# Nanobody design against a Myida globin

This site on a globin from Myida mixes charged side chains with nonpolar patches across several helices and loops. A binder has to cover the nonpolar surface while leaving nearby lysines, arginines and carboxylates with either a partner or access to water.

Target sequence: MPADSRPEVEAPCASTGLLASQKVVIATSWAVMMENPTENGVEMFVRLFKNYPDVQGHFAKLSTLSVEELKRSPVLIAHAQKALAAINHLVDSLDEPGELVASIQNLAQDHQHRGVTSDDFKIVLSTLQSHLAHVLKDRYDDVTATAWKQCCDVIWSVVDADMNKNS

Starting nanobody (VHH): EVQLVESGGGLVQPGGSLRLSCAASGFTFDKYDFAWFRQAPGKEREFVAESGRNGKKYYGASVVGRFTMSRDDSKNTVYLQMNSLRAEDTAVYYCAAGEDDDDWLWPEYWGQGTLVTVSS

Predicted starting complex, target first:
């Protein structure tokens, strides 16, 4: 601070806590996910539903499907592809703080219209981190995990602020 | 009742441009989110672009910077401007939509598709 002289100063790396090295680690680890984006997107949602079955109920067309049916569901596949594209855009925007914040706020508002809460976002972001750990195995070291935790915390804080701004 | 009808597909040379249209009817247009998908022969369907009610757009990695999605609420029409076309953009392009309801899942409505062929 003379943080005192900058009450609402946009300092993305300073305000988010992401170092340039962390942004590189996020981008390189994310690229592994994007080698098989459909498979990883679907597996991420399967992991979400397995660990949080109540969340599956909010996807009405998927709510009675087994794991094997989910993996072949054209509706889930399409949704997962869209979700991965949205996350990819956030990763690509890490060096563009205005675009990053605006994109997160847009995601929050899109999902809020459908009844998604900031707590639901936290569950999804936690599931993303768990899935990254699964996919990357030994490559998901402490440096990578810390970078993703910080990144997801920033995403959640922007979502939470946006969803509660006009209370 | 809900209908999505794509048009504007055709044959184009590499480096060329095409604009796809998706005419929507049978619902209140401004309550829907729209997306474009494509499917090349022998490949699984791939996400291309999405535009929500708030106007923010997302693009697939293979098309970002080359494709632009827009919507015209006065004509109940969604567009996909495709520039710098490549052979790998050859596919049937589908318009898709989802109503903004309590279901977290979309898209649930699909058009018939329009064929884009990029060939010299």
């Amino acid at each position: 601070m003379p943080a005192d002289s900058r009450p609402e100063v946009e300092a993305p790396c300073a305000s988010t806590g992401l170092l340039a090295s962390q942004k590189v680690v996020i981008a390189t680890s994310w690229a592994v996910m994007m080698e098989n984006p459909t498979e990883n997107g679907v597996e991420m949602f399967v992991r979400l539903f397995k660990n949080y079955p109540d969340v599956q109920g909010h996807f009405a067309k998927l709510s009675t499907l087994s794991v094997e049916e989910l993996k072949r569901s054209p509706v889930l596949i399409a949704h997962a592809q869209k979700a991965l594209a949205a996350i990819n855009h956030l990763v690509d925007s890490l060096d563009e703080p205005g675009e990053l914040v605006a994109s997160i706020q847009n995601l929050a508002q899109d999902h809020q219209h459908r009844g998604v809460t900031s707590d639901d976002f936290k569950i999804v972001l936690s599931t993303l981190q768990s899935h990254l750990a699964h996919v990357l195995k030994d490559r998901y070291d402490d440096v990578t995990a810390t970078a993703w935790k910080q990144c997801c915390d920033v995403i959640w804080s922007v979502v939470d602020a946006d969803m509660n701004k006009n209370s | 009742e809900v209908q999505l009808v794509e048009s504007g597909g055709g044959l184009v040379q590499p480096g060329g441009s095409l604009r796809l249209s998706c005419a929507a009817s049978g619902f209140t247009f401004d309550k829907y989110d729209f997306a474009w998908f494509r499917q090349a022969p022998g490949k699984e369907r791939e996400f291309v672009a999405e535009s929500g009610r708030n106007g923010k757009k997302y693009y697939g990695a293979s098309v970002v910077g080359r494709f632009t999605m827009s919507r015209d609420d006065s004509k109940n029409t969604v567009y996909l401007q495709m520039n710098s076309l490549r052979a790998e953009d050859t596919a049937v392009y589908y318009c898709a939509a989802g109503e903004d309801d309590d279901d977290w899942l979309w898209p649930e409505y699909w058009g018939q598709g329009t064929l884009v062929t990029v060939s010299s």

Residues are numbered sequentially along each chain, not by an antibody scheme. All structures and substitution effects described here are computed predictions, not measurements.

1. G98W puts a large indole in the binder's CDR3, in place of a glycine that only grazes target R114. The candidate ranks far lower than the start, which remains the working design. No reliable binding pose emerges, so there are no contacts to compare. The base of the loop may lack room for tryptophan, or may need glycine's backbone freedom.

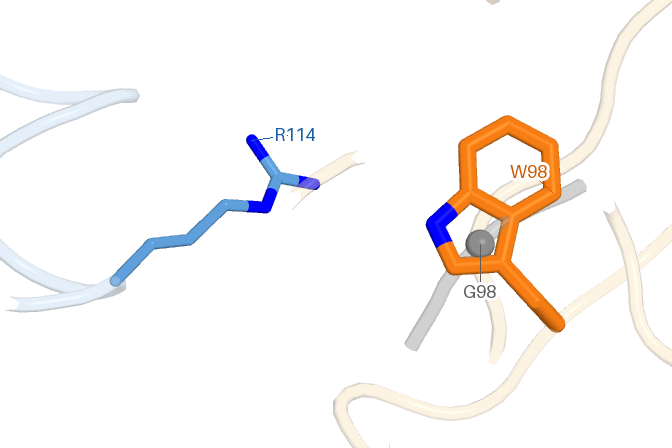
G98W beside target R114, with the old side chain in gray, the new one in orange and the target in blue. These views use one predicted model apiece and draw its polar contacts as dashes; the text counts only contacts that most of the models share.

2. Y59I replaces a CDR2 tyrosine that makes no consistent contact with the target. Computed binding is essentially unchanged, and Y59 stays. Isoleucine does not engage the target either, which probably explains the tolerance, although binder K56 stops resting on target S103.

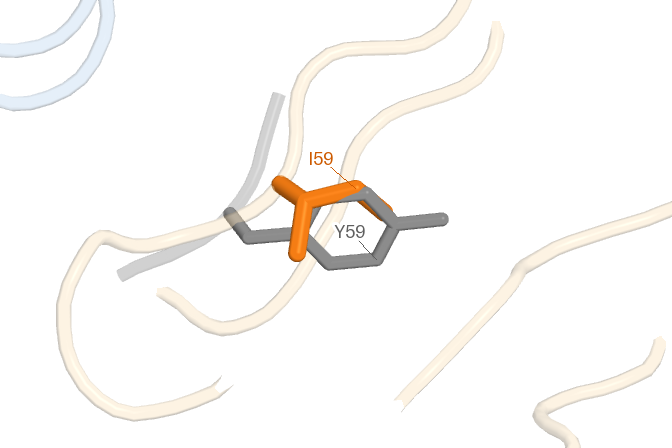
Y59I, with no target residue near enough to be drawn.

3. D100V exchanges a CDR3 aspartate lying against target H113 for a branched hydrocarbon. This candidate ranks higher and becomes the working design. Valine touches both H113 and R114 of the target, while binder E50 loses its salt bridge to target K82. A nonpolar group may suit the histidine ring and the arginine's carbon chain, and it costs less to remove from water than a carboxylate.

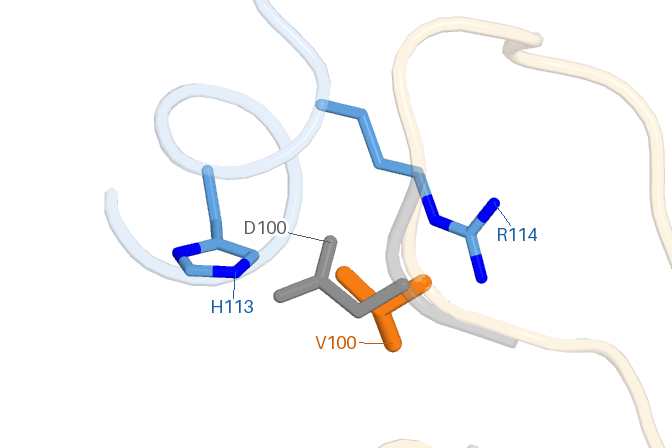
D100V with target H113 and R114.

4. E50D shortens a CDR2 acid that now only brushes target K82. Computed binding goes up, and D50 is carried forward. The aspartate sits against K82, though without a salt bridge. Since the charge is the same, the gain plausibly comes from a shorter side chain fitting more easily beside the lysine.

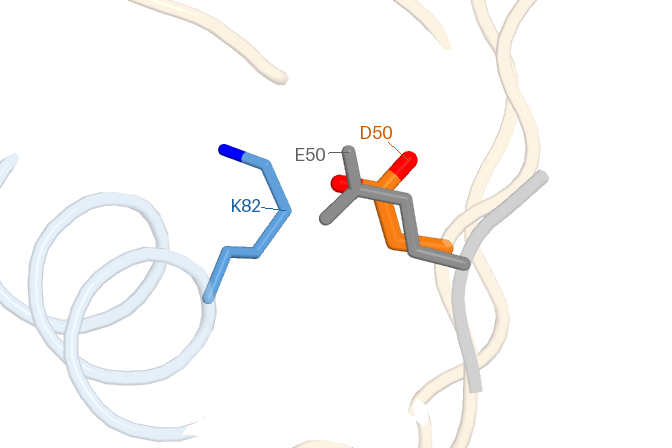
E50D next to target K82.

5. D103K reverses the charge of a CDR3 residue whose backbone hydrogen-bonds to target R114. The result is expected to be a much weaker binder, so D103 is retained. The prediction settles on no dependable pose. Repulsion is a reasonable guess, because the lysine would add positive charge near target K61 and R114.

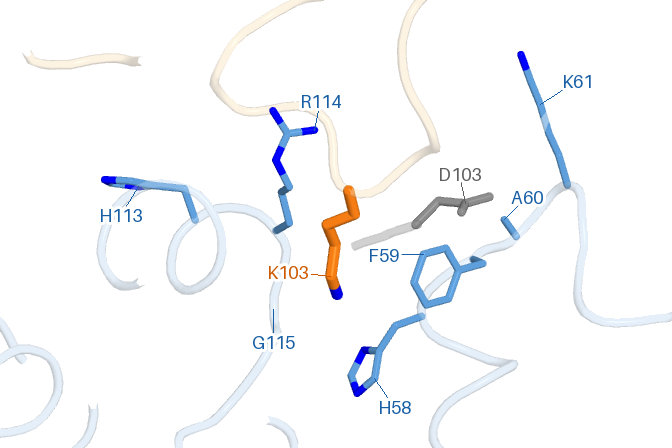
D103K among target residues including A60, K61, H113 and R114.

6. V100G removes the binder side chain that lies against target H113 and R114. The candidate ranks far worse, and valine stays. Glycine hardly reaches either residue. Binder E108 also loses its salt bridge to target K61, and binder K56 leaves target S103. New contacts from binder N54 to target N106 and from binder W104 to target V55 do not compensate. Valine probably supplies useful packing and also restrains the loop.

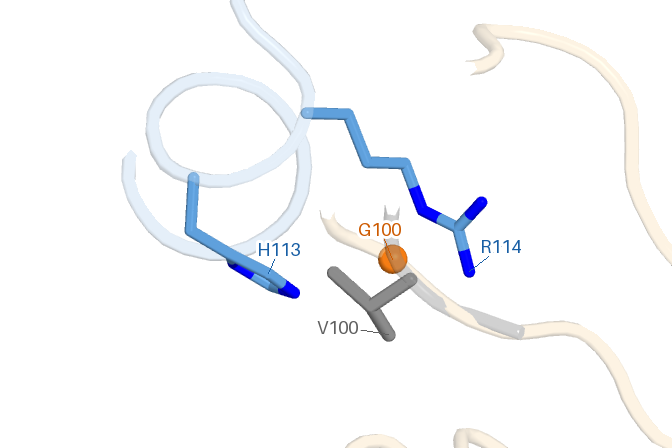
V100G with target H113 and R114.

7. D103Y places a neutral aromatic ring at the binder position that hydrogen-bonds to target R114 through its backbone. Computed binding drops steeply, leaving the working design as it is. No trustworthy pose is found. Lysine and tyrosine both add bulk and remove the negative charge, so this position may depend on aspartate's size, its charge or both.

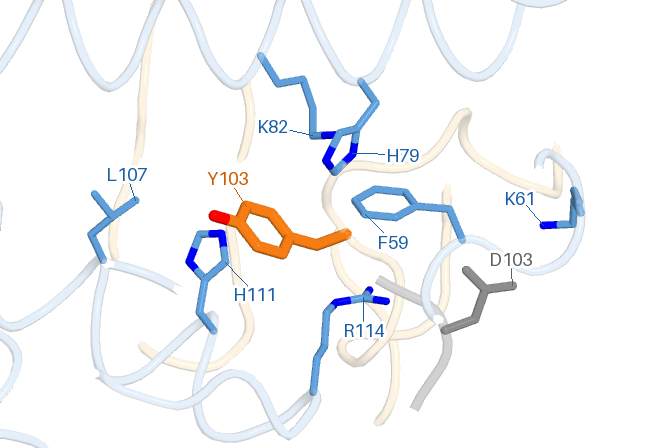
D103Y laid onto the earlier design's pose, with target residues including F59, K61, H79, K82 and R114.

8. L105P alters the CDR3 leucine that nestles among target F59, K61, L62, V75 and H79. It ranks much lower and is set aside. Of those partners, proline keeps only F59 and H79. Elsewhere, binder D50 gains a salt bridge to target K82, but binder N54 and K56 lose contacts, and binder D33 comes near the like charge of target D110. Poorer coverage of the largely nonpolar patch and proline's constraint on the backbone may both contribute.

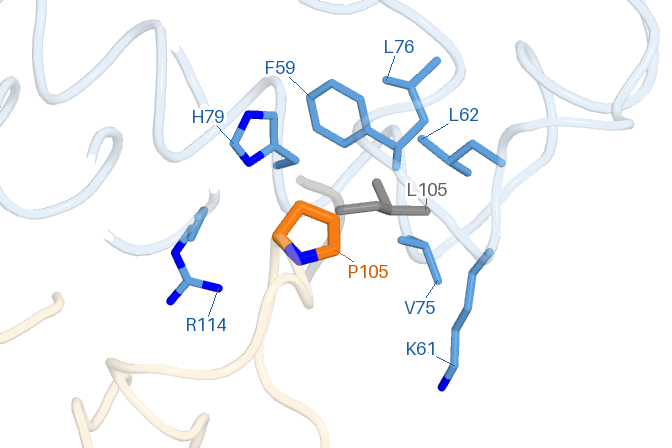
L105P with target residues including F59, K61, L62, V75 and H79.

9. D50Q turns the binder aspartate resting on target K82 into a longer, neutral amide. A far weaker binder is predicted, and D50 remains. There is no reliable pose to inspect. Glutamine restores glutamate's length while giving up its charge, so the three residues together suggest that a short acid suits this spot beside the lysine.

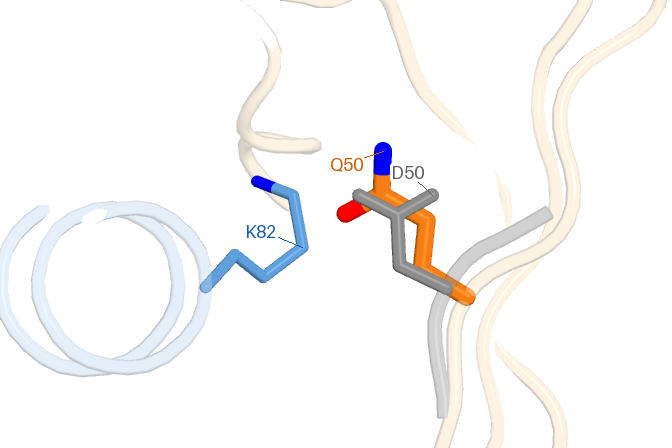
D50Q laid onto the earlier design's pose, beside target K82.

10. D101W replaces a CDR3 aspartate that has only a glancing contact with target R114. The candidate ranks far worse and is not kept. Tryptophan finds no lasting partner, while binder R53 comes away from target H113 and binder V100 from target R114. The large ring appears to disturb its neighbours without adding any interface of its own.

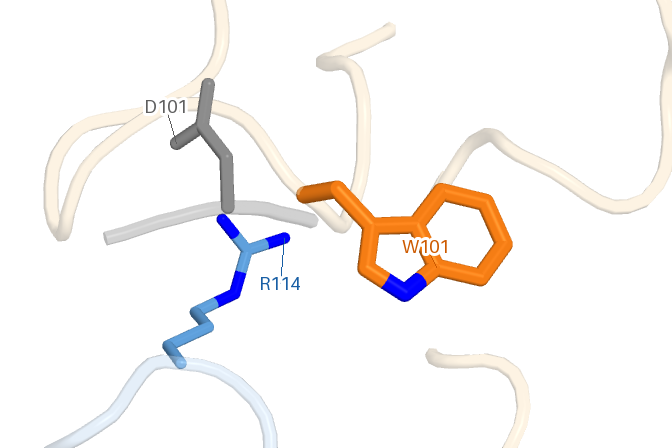
D101W near target R114.

11. L105V trims one carbon from the binder leucine that contacts target F59, K61, L62, V75 and H79. It ranks better and joins the working design. Valine keeps all those partners and adds a backbone hydrogen bond to K61. Binder D101 now forms a salt bridge with target R114, binder D103 meets target A60, and binder Y58 hydrogen-bonds to target N106, although binder N54 loses its bond to target D110. The more compact side chain may let the loop settle closer while still covering the patch.

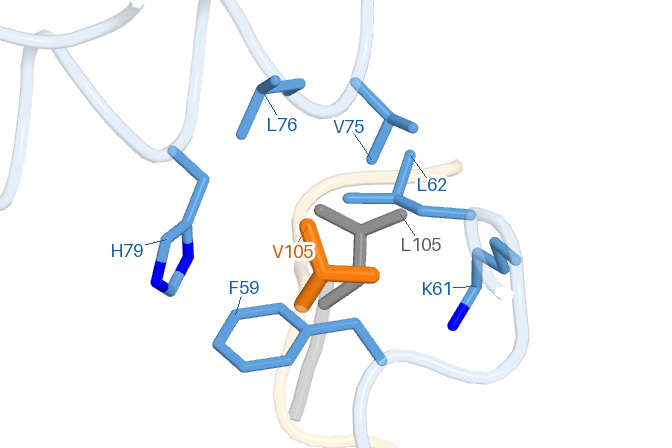
L105V with target F59, K61, L62, V75, L76 and H79.

12. Y58L changes a CDR2 tyrosine that lies against target A86, H89, N106 and L107 and hydrogen-bonds to N106 and the backbone of S103. The candidate is expected to be a stronger binder, and L58 is adopted. Leucine contacts target A85, A86 and H89, and binder K56 gains a backbone hydrogen bond to target N106. An aliphatic side chain probably matches the alanine surface well. The tyrosine's hydrogen bonds may have been worth little, since such bonds largely replace ones made with water.

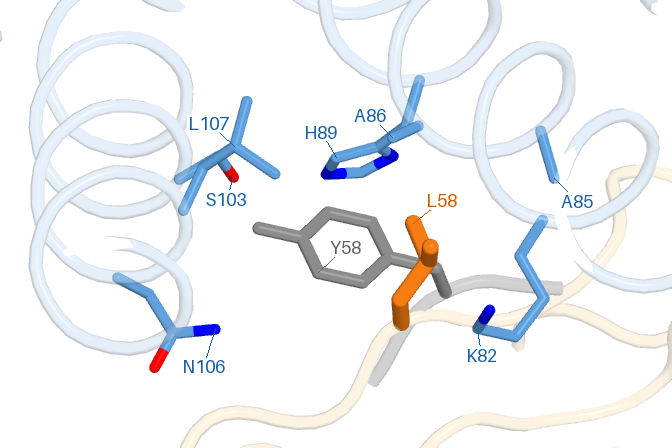
Y58L with target residues including A85, A86, H89, S103 and N106.

13. V105P replaces the binder valine that touches target F59, K61, L62, V75 and H79 and makes a backbone hydrogen bond to K61. Computed binding goes down sharply, so V105 stays. Proline preserves that bond and all the packing except against K61, so local contacts explain little of the drop. Further away, some contacts appear, but the salt bridge from binder D33 to target R114 disappears, as do framework contacts from F37 to target K82 and from E44 to target T38. As in candidate 8, proline may reshape the loop and shift how the whole nanobody sits.

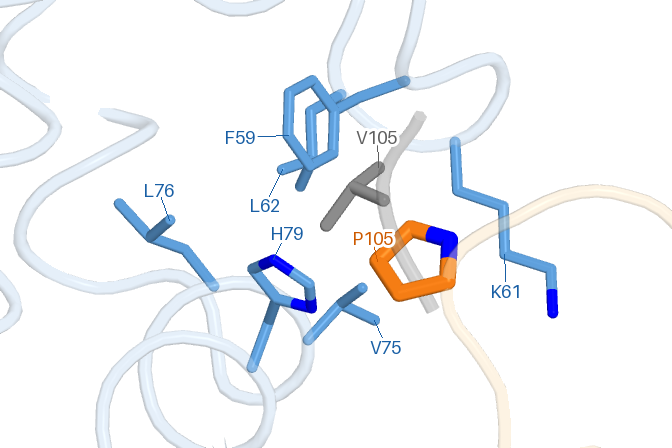
V105P with target F59, K61, L62, V75, L76 and H79.

14. N54D puts a similarly shaped acid in place of the CDR2 asparagine that rests on target Q109. This candidate ranks much lower, and N54 is retained. Aspartate only skims target N106 and Q109, and binder K56 loses its backbone hydrogen bond to N106. The added negative charge may be unwelcome so close to target D110.

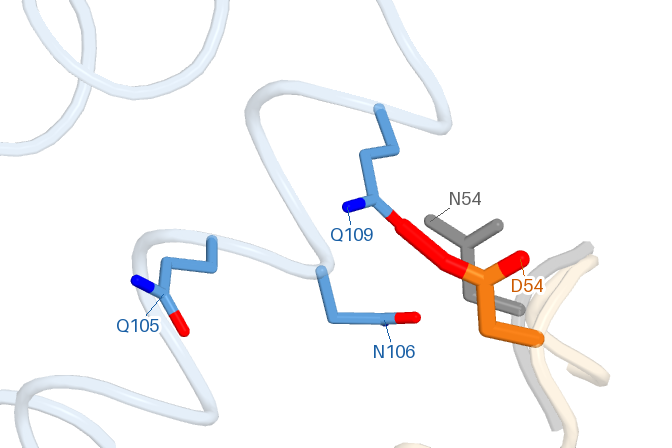
N54D with target Q105, N106 and Q109.

15. N54S swaps the same binder asparagine, in contact with target Q109, for a smaller, neutral hydroxyl side chain. The ranking is about level, and the working design keeps N54. Serine hydrogen-bonds to target N106 and D110, with a backbone bond to D110 as well. These bonds may simply offset the lost Q109 contact, which suggests that the position accepts small polar residues if they are uncharged.

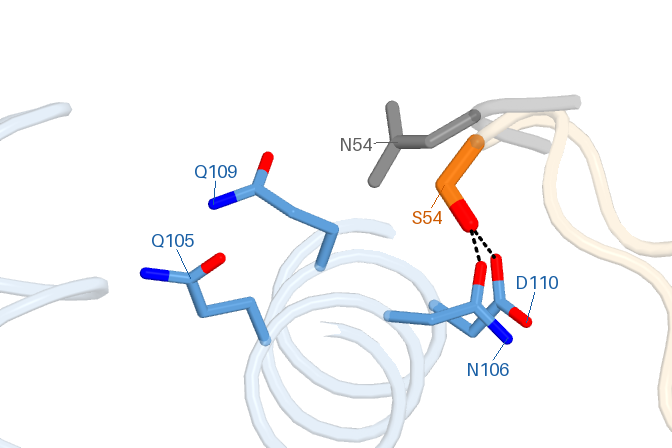
N54S with target Q105, N106, Q109 and D110.

The best design overall is candidate 12, E50D+Y58L+D100V+L105V. It ranks far higher than the start, and its interface is predicted with confidence.

Final sequence: EVQLVESGGGLVQPGGSLRLSCAASGFTFDKYDFAWFRQAPGKEREFVADSGRNGKKLYGASVVGRFTMSRDDSKNTVYLQMNSLRAEDTAVYYCAAGEVDDDWVWPEYWGQGTLVTVSS

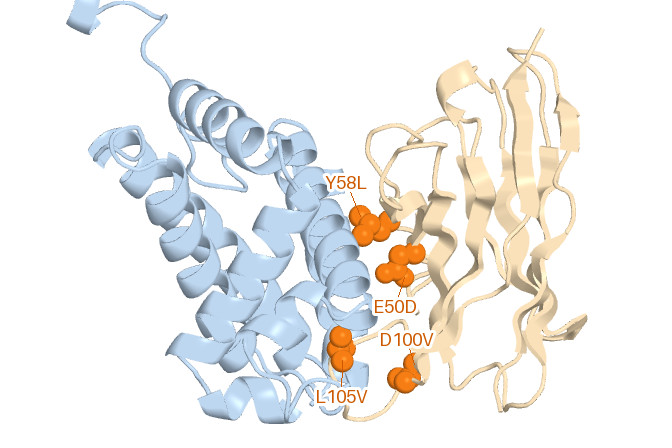
The whole final complex, with the target in pale blue, the binder in pale orange and the side chains that differ from the start as orange spheres.

For this target, the predictions favor compact aliphatic side chains at three binder positions: valine at 105 for the patch around target F59, L62 and V75, valine at 100 against target H113, and leucine at 58 over target A85, A86 and H89. They favor aspartate at binder positions 50, 101 and 103, near the target's positive K82, R114 and K61, and a small, neutral polar residue at binder position 54.

Other parts of the modelled interface are never varied, so their importance is inferred from contacts alone. Binder W104 lies among target H58, F59, R114 and V116, and binder W106 against target K82 and R114. Binder D33, K56 and E108 form salt bridges with target R114, E99 and K61, respectively, while framework F37, F47 and W110 cover the target helix from A78 to A85.

On the binder, the predictions disfavor tryptophan at 98 or 101, lysine or tyrosine at 103, glycine at 100, proline at 105, glutamine at 50 and aspartate at 54. Overall they favor modest adjustments of fit over added bulk or large changes in CDR3 backbone flexibility.